# Mutating an antibody Fv against an XRE family regulator

The target is an XRE family transcriptional regulator from Microbacteriaceae.

Target sequence: MRVNKQGAQVATLAVNENNLERIRAGRTIKDFAAELSVDASTVSRLVSGKAEPGPRIIAALLDTYPYPFDYFFRVTDAA

Starting Fv, numbered sequentially along each chain: VH: EVQLVESGGGLVQPGGSLRLSCAASGFTIRIFDMTWVRQAPGKGLEWVSVITRDGNTNYADSVKGRFTISRHNSKNTLFLQMNSLRAEDTAVYYCARILPLGVADVWGQGTTVTVSS VL: DIQMTQSPSSLSASVGDRVTITCRASQSIGDDLNWYQQKPGKAPKLLIFAASFLDTGAPSRFSGSGSGTDFTLTISSLQPEDFATYYCQQEDDDGILTFGQGTKLEIK

This is the structural model for those sequences.
């Protein structure tokens, strides 16, 4: 759960890990990163699901695989 | 704009040959599976052939040995070479881009092949 | 070799009706079922993918459901522009596409 400096909960993004993995289709982190034109470390964090996706990886996914945003991502409710 | 445009259809006699082209714009065909689907007059959709992004090919049994799918990444163009054509090959031929999960999200307008004496 | 069977082959309905079209796979395909709309003289157009995800630009009156072998396309309130043939489709491991035989929807 993520909070701001005032202690209030804020909404975050999460990746739909099962859907992402079906798009990745068993490719290595290196090969998937090359398809997306991003660093392998960025893809590693994305596929792990442990970090909030940033704007660069969001744009790369949507540009490369034109599925709707909610296929890849969901908003996690702060409450 | 993402677009596929087929060309090369026409009237041909049985036993003849045609080469269909599918020019892609707005995306690079190299990283997608690409497919040909045909539709005989008044009939449903029938899959013909695929070339995967890894370069593997597959064909419907009805065309295997007669048709060859290929792509030229530098021209951003998909091809279907059709040899030994038969009357039952008469159809509109569509090319399509295939996203993961087998999703044909972009289709061309189709090109008509008529095989008739 | 997976076969896709649609029901009905054709139907007539009135503007405003709820319409349901079904697709049955001969083996389980999970949720890897796509739906296309095709109007006369035009190419097919993607409508729904992965059984229930609406393609961008498809009207919200369309919805899909199902998993395994049984799938449904629903139009909640039929509009005149929905006159078309609808196809379900799946892809096997070899990149082979299989289409249902189609359902022709006619508006009374």
């Amino acid at each position: 759960m993520r909070v701001n400096k005032q202690g209030a909960q804020v909404a975050t993004l999460a990746v739909n890990e099962n859907n992402l993995e079906r798009i990745r289709a068993g490719r290595t982190i290196k090969d998937f990163a090359a398809e997306l034109s991003v660093d392998a470390s960025t893809v590693s964090r994305l596929v792990s699901g442990k970090a909030e996706p940033g704007p660069r990886i969001i744009a790369a996914l949507l540009d490369t695989y034109p599925y709707p945003f909610d296929y890849f991502f969901r908003v996690t409710d702060a409450a | 704009e993402v677009q596929l445009v087929e060309s090369g259809g026409g009237l041909v006699q049985p036993g003849g040959s045609l080469r269909l082209s599918c020019a892609a714009s707005g995306f690079t065909i190299r990283i997608f599976d690409m497919t040909w689907v045909r539709q005989a007059p008044g009939k449903g959709l029938e899959w013909v052939s695929v070339i995967t992004r890894d370069g593997n090919t597959n064909y419907a049994d009805s065309v295997k040995g007669r048709f060859t799918i290929s792509r030229h990444n530098s021209k951003n163009t998909l091809f279907l070479q059709m040899n030994s054509l038969r009357a039952e090959d008469t159809a509109v031929y569509y090319c399509a881009r295939i996203l993961p999960l087998g999703v044909a999200d972009v289709w061309g307008q189709g090109t008509t092949v008529t095989v008739s004496s | 070799d997976i076969q896709m069977t649609q029901s009905p082959s054709s139907l007539s309905a009135s503007v405003g009706d709820r319409v349901t079209i079904t697709c049955r796979a001969s083996q389980s395909i999970g949720d890897d079922l796509n739906w296309y709309q095709q109007k006369p003289g035009k190419a097919p157009k993607l409508l729904i993918f992965a059984a229930s995800f609406l393609d961008t630009g498809a009207p919200s009156r369309f919805s899909g459901s199902g998993s395994g072998t049984d799938f449904t396309l629903t139009i909640s309130s039929l509009q005149p522009e929905d006159f078309a043939t609808y196809y379900c489709q799946q892809e096997d491991d070899d990149g082979i596409l299989t289409f249902g035989q189609g359902t022709k929807l006619e508006i009374k």

All structures and binding outcomes here are computed predictions, and none comes from an experiment.

## The light-chain loops and heavy CDR-H2

The first variant carries light F53W in CDR-L2. The starting Fv has no reliable pose, so the phenylalanine's contacts are unknown. Predicted binding is improved, and this becomes the current lead. The tryptophan rests against target D70 and Y71, where its broad ring probably helps settle the Fv on the helix.

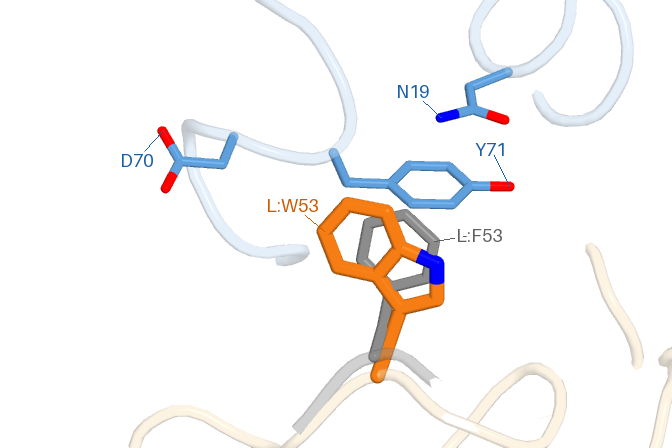
Light F53W near target N19, D70 and Y71, with the old side chain gray, the new one orange and target residues blue. The close-ups each come from a single predicted structure, whose polar contacts are dashed; a bond that most other predictions lack is treated as absent in the text.

Next come heavy V103F, light D31R and light W53Y together. In the lead, the valine touches target Y67, the aspartate forms a salt bridge with target R22, and the tryptophan covers target D70 and Y71. Predicted affinity falls sharply. No dependable pose remains. Placing arginine opposite arginine may contribute, but the mutations cannot be judged separately.

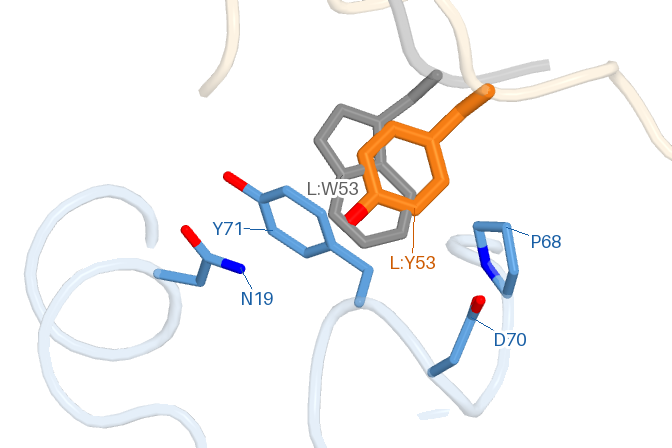
Light W53Y with target N19, P68, D70 and Y71.

Heavy R53N replaces a CDR-H2 arginine that lies against target R27 despite their shared positive charge. The mutation is predicted to be very harmful. The Fv can no longer be placed with confidence, a result the old contacts do not explain.

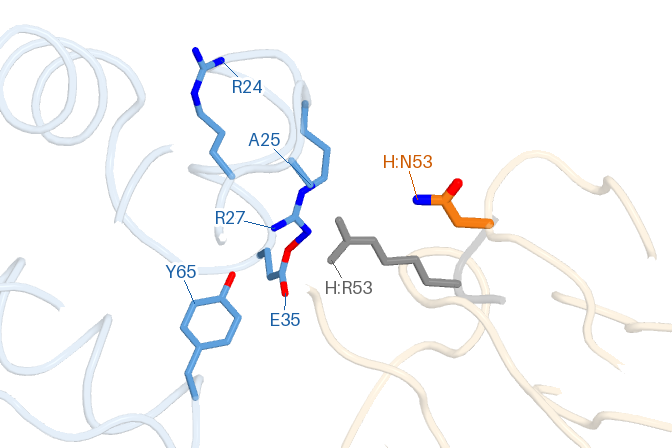
Heavy R53N with target R24, A25, R27, E35 and Y65.

## Heavy CDR-H3 and nearby light-chain positions

Heavy V103D changes the CDR-H3 valine that touches target Y67. Predicted binding is greatly reduced, and the pose becomes uncertain. A carboxylate is costly to remove from water, and the tyrosine ring probably offers little in return.

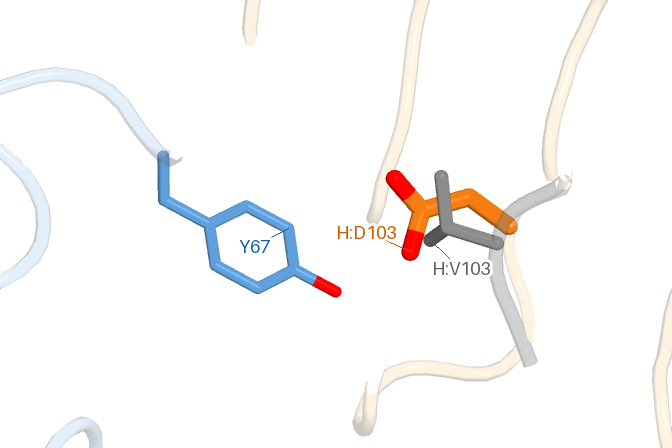
Heavy V103D beside target Y67, with the variant overlaid on the lead's pose.

Heavy L101M alters a leucine nestled among target R22, I23, Y67 and Y71. This variant is predicted to bind more weakly. Methionine keeps the other contacts but loses target I23, suggesting that branched leucine fills the site better than a linear chain.

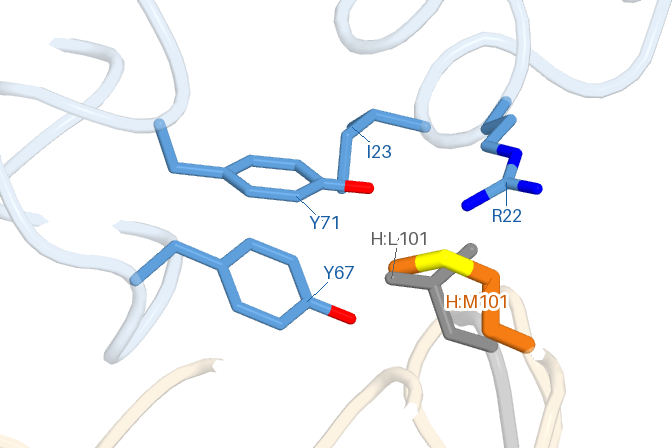
Heavy L101M among target R22, I23, Y67 and Y71.

Light D55A trims a CDR-L2 aspartate that makes no persistent target contact. Predicted affinity rises substantially, and the mutation joins light F53W in the current lead. The alanine only grazes target P66, but heavy D105 and light T56 now both pack against that proline. Removing the charge may let the target loop settle closer to these neighbours.

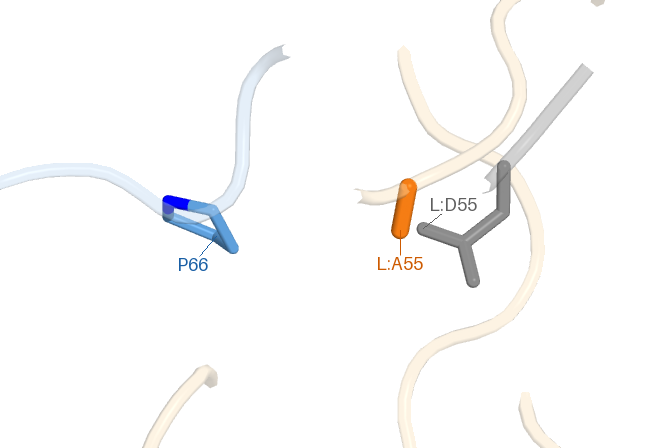
Light D55A beside target P66.

In CDR-L1, light D31W replaces the aspartate paired with target R22. The variant is inferior by the score. Tryptophan finds no lasting contact, while heavy P100 trades target Y65 for A25. The lost salt bridge is the likely cost.

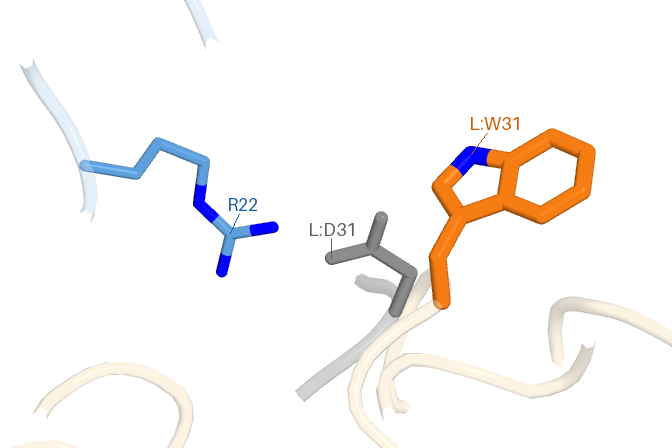
Light D31W beside target R22.

Heavy L99A shortens a leucine lying against target Y65 and P66. Predicted binding is reduced. Alanine merely brushes target P66 and Y67, and light W53 loses a contact it has in the lead with target P68. A methyl group seems too small to support this loop.

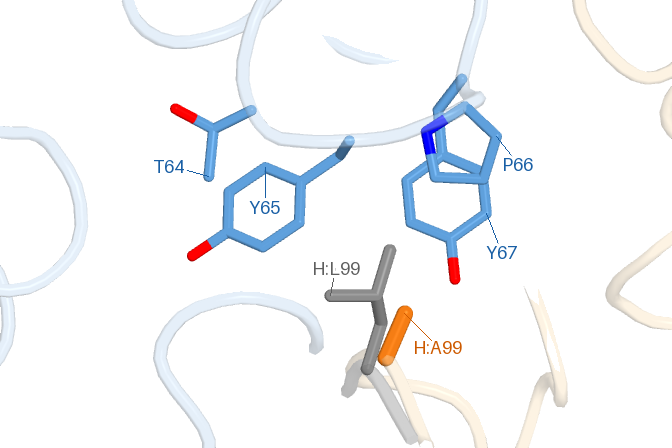
Heavy L99A with target T64, Y65, P66 and Y67.

Heavy L101F revisits the leucine between target R22, I23, Y67 and Y71. Predicted affinity falls. Phenylalanine retains only target R22. Heavy L99 gains target Y67 and heavy P100 gains A25, but P100 loses target Y65 and its backbone hydrogen bond to Y67, and heavy V103 also leaves that tyrosine. The ring apparently fits poorly and displaces the loop.

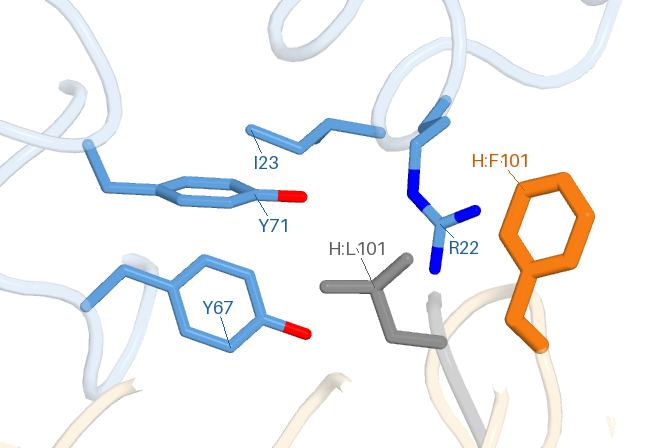
Heavy L101F among target R22, I23, Y67 and Y71.

Heavy P100L replaces a proline that contacts target I23 and Y65 and makes the backbone hydrogen bond to target Y67. The variant is predicted to bind far more weakly. Leucine keeps that bond and target I23, but leaves Y65 for R24, A25 and R27. Proline's compact ring and backbone restraint may matter more than added reach.

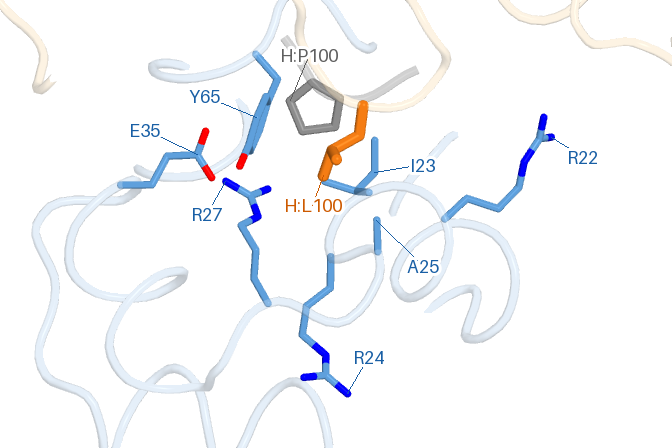
Heavy P100L with target I23, R24, A25, R27 and Y65.

## The surrounding loops and light-chain framework

Heavy R53S, heavy L99F and light D31A arrive together. The old residues meet target R27, target Y65 and P66, and target R22, respectively. The combination is predicted to be harmful. Phenylalanine keeps the leucine's partners, but serine and alanine make no stable contacts, and light W53 loses target P68. The missing salt bridge is a plausible contributor, though it is not isolated here.

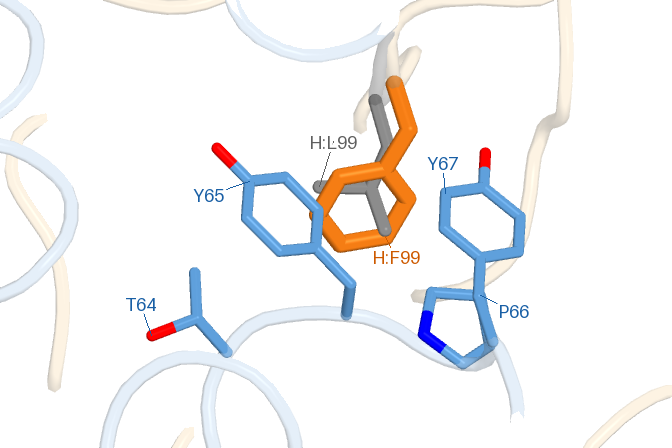
Heavy L99F with target T64, Y65, P66 and Y67.

Another variant combines heavy I31R, F32H and R53G. Both CDR-H1 residues lean on target E35, and the arginine on target R27. Predicted binding is essentially unchanged, so the current lead stays. Heavy R31 skims target A34, heavy H32 skims E35, and the glycine has no regular partner. Heavy D105 loses target P66, and light W53 loses P68. Heavy R53 thus appears dispensable in this combination, despite the result for R53N alone.

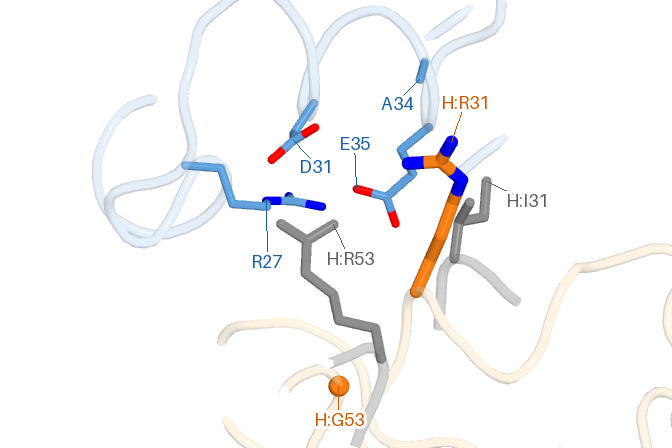
Heavy R53G and I31R with target R27, D31, A34 and E35.

Light F49Y adds a hydroxyl to a framework ring that contacts target Y67, P68 and Y71. Predicted affinity falls steeply. Tyrosine keeps those partners, but heavy-chain contacts rearrange. Heavy R53 gains a salt bridge to target E35 and a hydrogen bond to Y65, heavy L99 trades target Y65 for Y67, and heavy F32 and V103 lose their contacts. Perhaps the hydroxyl cannot be accommodated without shifting the Fv.

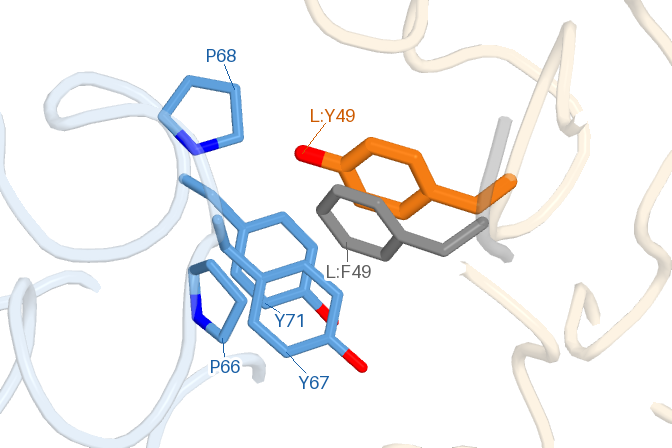
Light F49Y with target P66, Y67, P68 and Y71.

Heavy F32H, heavy R53N and light W53I change residues that touch, in turn, target E35, target R27, and target P68, D70 and Y71. By the score, this variant is far inferior. Histidine adds a hydrogen bond to target E35, asparagine scarcely reaches R27, and isoleucine loses D70. Heavy P100 and D105 also part from target Y65 and P66, respectively. The new bond apparently cannot offset the lost packing, but no single mutation can be blamed.

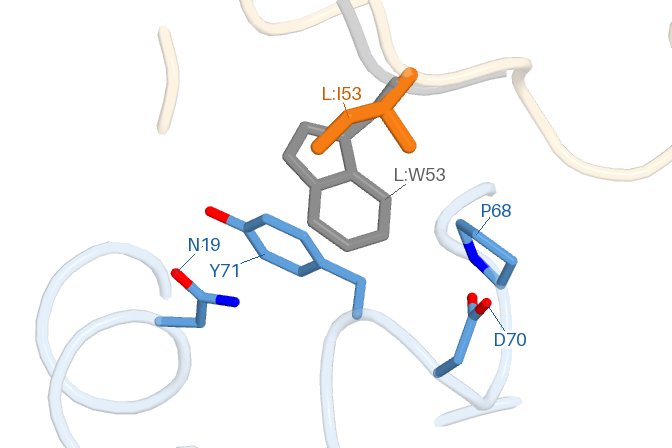
Light W53I with target N19, P68, D70 and Y71.

## Heavy CDR-H3 and the other CDRs

Heavy P100F puts an aromatic ring in place of the proline that touches target I23 and Y65 and hydrogen-bonds to Y67. Predicted binding is strongly reduced. Phenylalanine meets target R22, I23, Y67 and Y71, and heavy R30 gains a salt bridge with target D31, but the Y65 contact and backbone bond disappear. As with leucine, a larger residue probably spoils the fit that proline provides.

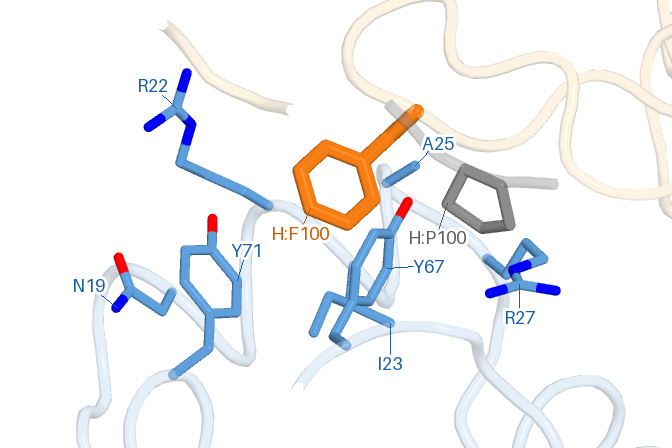
Heavy P100F with target R22, I23, Y67 and Y71.

Heavy R53L and D54N are combined with light W53Y. The arginine adjoins target R27, the aspartate has no consistent partner, and the tryptophan spans target P68, D70 and Y71. The set is predicted to be very harmful. Neither new heavy residue holds a contact, tyrosine keeps only target Y71, and heavy P100 loses target Y65. The smaller ring may contribute, although it is never tested alone.

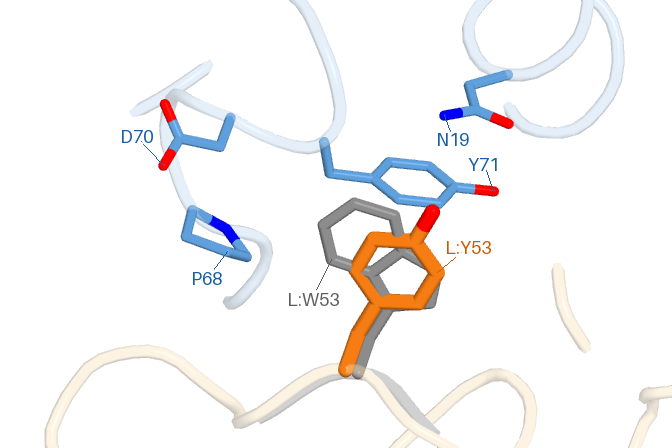
Light W53Y with target N19, P68, D70 and Y71.

Heavy R30S and I31V in CDR-H1 accompany light E91A in CDR-L3. Of the old residues, only the isoleucine steadily touches the target, at E35. The variant is predicted to bind more tightly and becomes the current lead. Valine lightly brushes target A34 and E35, serine and alanine stay unengaged, and heavy P100 gains contact with target E35. Shedding bulk or charge may ease the fit, but the contacts do not show which mutation matters.

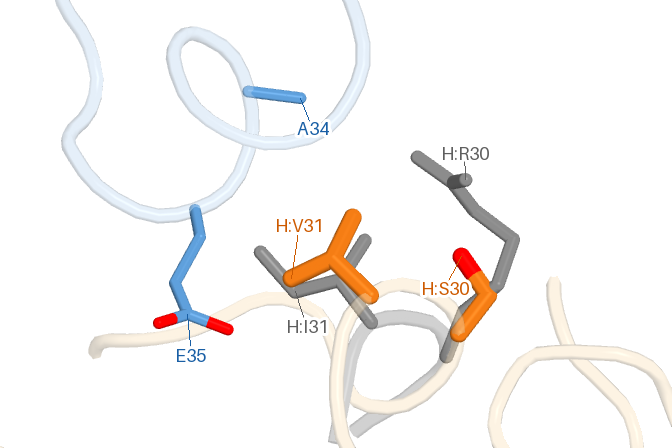
Heavy I31V and R30S with target A34 and E35.

## The whole interface

This lead is the best design overall, carrying heavy R30S and I31V with light F53W, D55A and E91A. Its predicted binding is greatly improved over the start, and its interface is modelled with confidence.

Final Fv: VH: EVQLVESGGGLVQPGGSLRLSCAASGFTISVFDMTWVRQAPGKGLEWVSVITRDGNTNYADSVKGRFTISRHNSKNTLFLQMNSLRAEDTAVYYCARILPLGVADVWGQGTTVTVSS VL: DIQMTQSPSSLSASVGDRVTITCRASQSIGDDLNWYQQKPGKAPKLLIFAASWLATGAPSRFSGSGSGTDFTLTISSLQPEDFATYYCQQADDDGILTFGQGTKLEIK

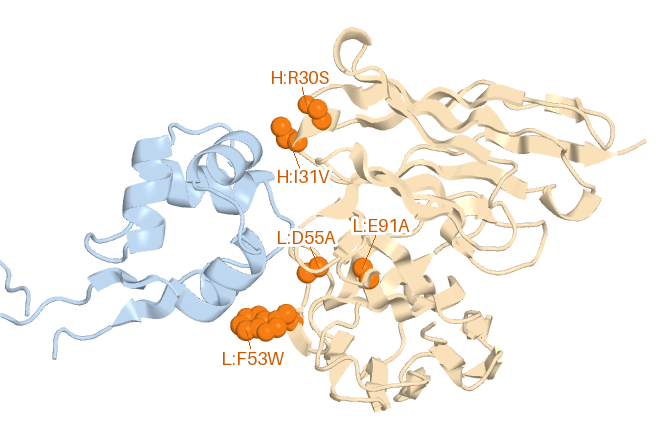
The final complex, with the target pale blue, the Fv pale orange and side chains that differ from the start as orange spheres.

The predictions favor a closely fitted, mostly nonpolar surface against target I23, the Y65–P68 loop and Y71. In CDR-H3, that means leucine at heavy 99, proline at 100 with its backbone bond to target Y67, branched leucine at 101 and a small hydrophobic valine at 103. Light L46, F49 and the broad ring of W53 extend this surface. Alanine is preferred to aspartate at light 55, beside light T56, which hydrogen-bonds to the backbone of target P66 and Y67.

Charge is favored where it has a partner: light D31 and D32 both form salt bridges with target R22. Heavy R53 pairs with target D31 in the final model, though its importance seems to depend on context.

The predictions argue against enlarging heavy P100, reshaping heavy L101, shrinking heavy L99 to alanine, putting an acid at heavy 103, adding a hydroxyl to light F49 or giving up the acid at light 31. Heavy 30 and 31 appear more tolerant of change.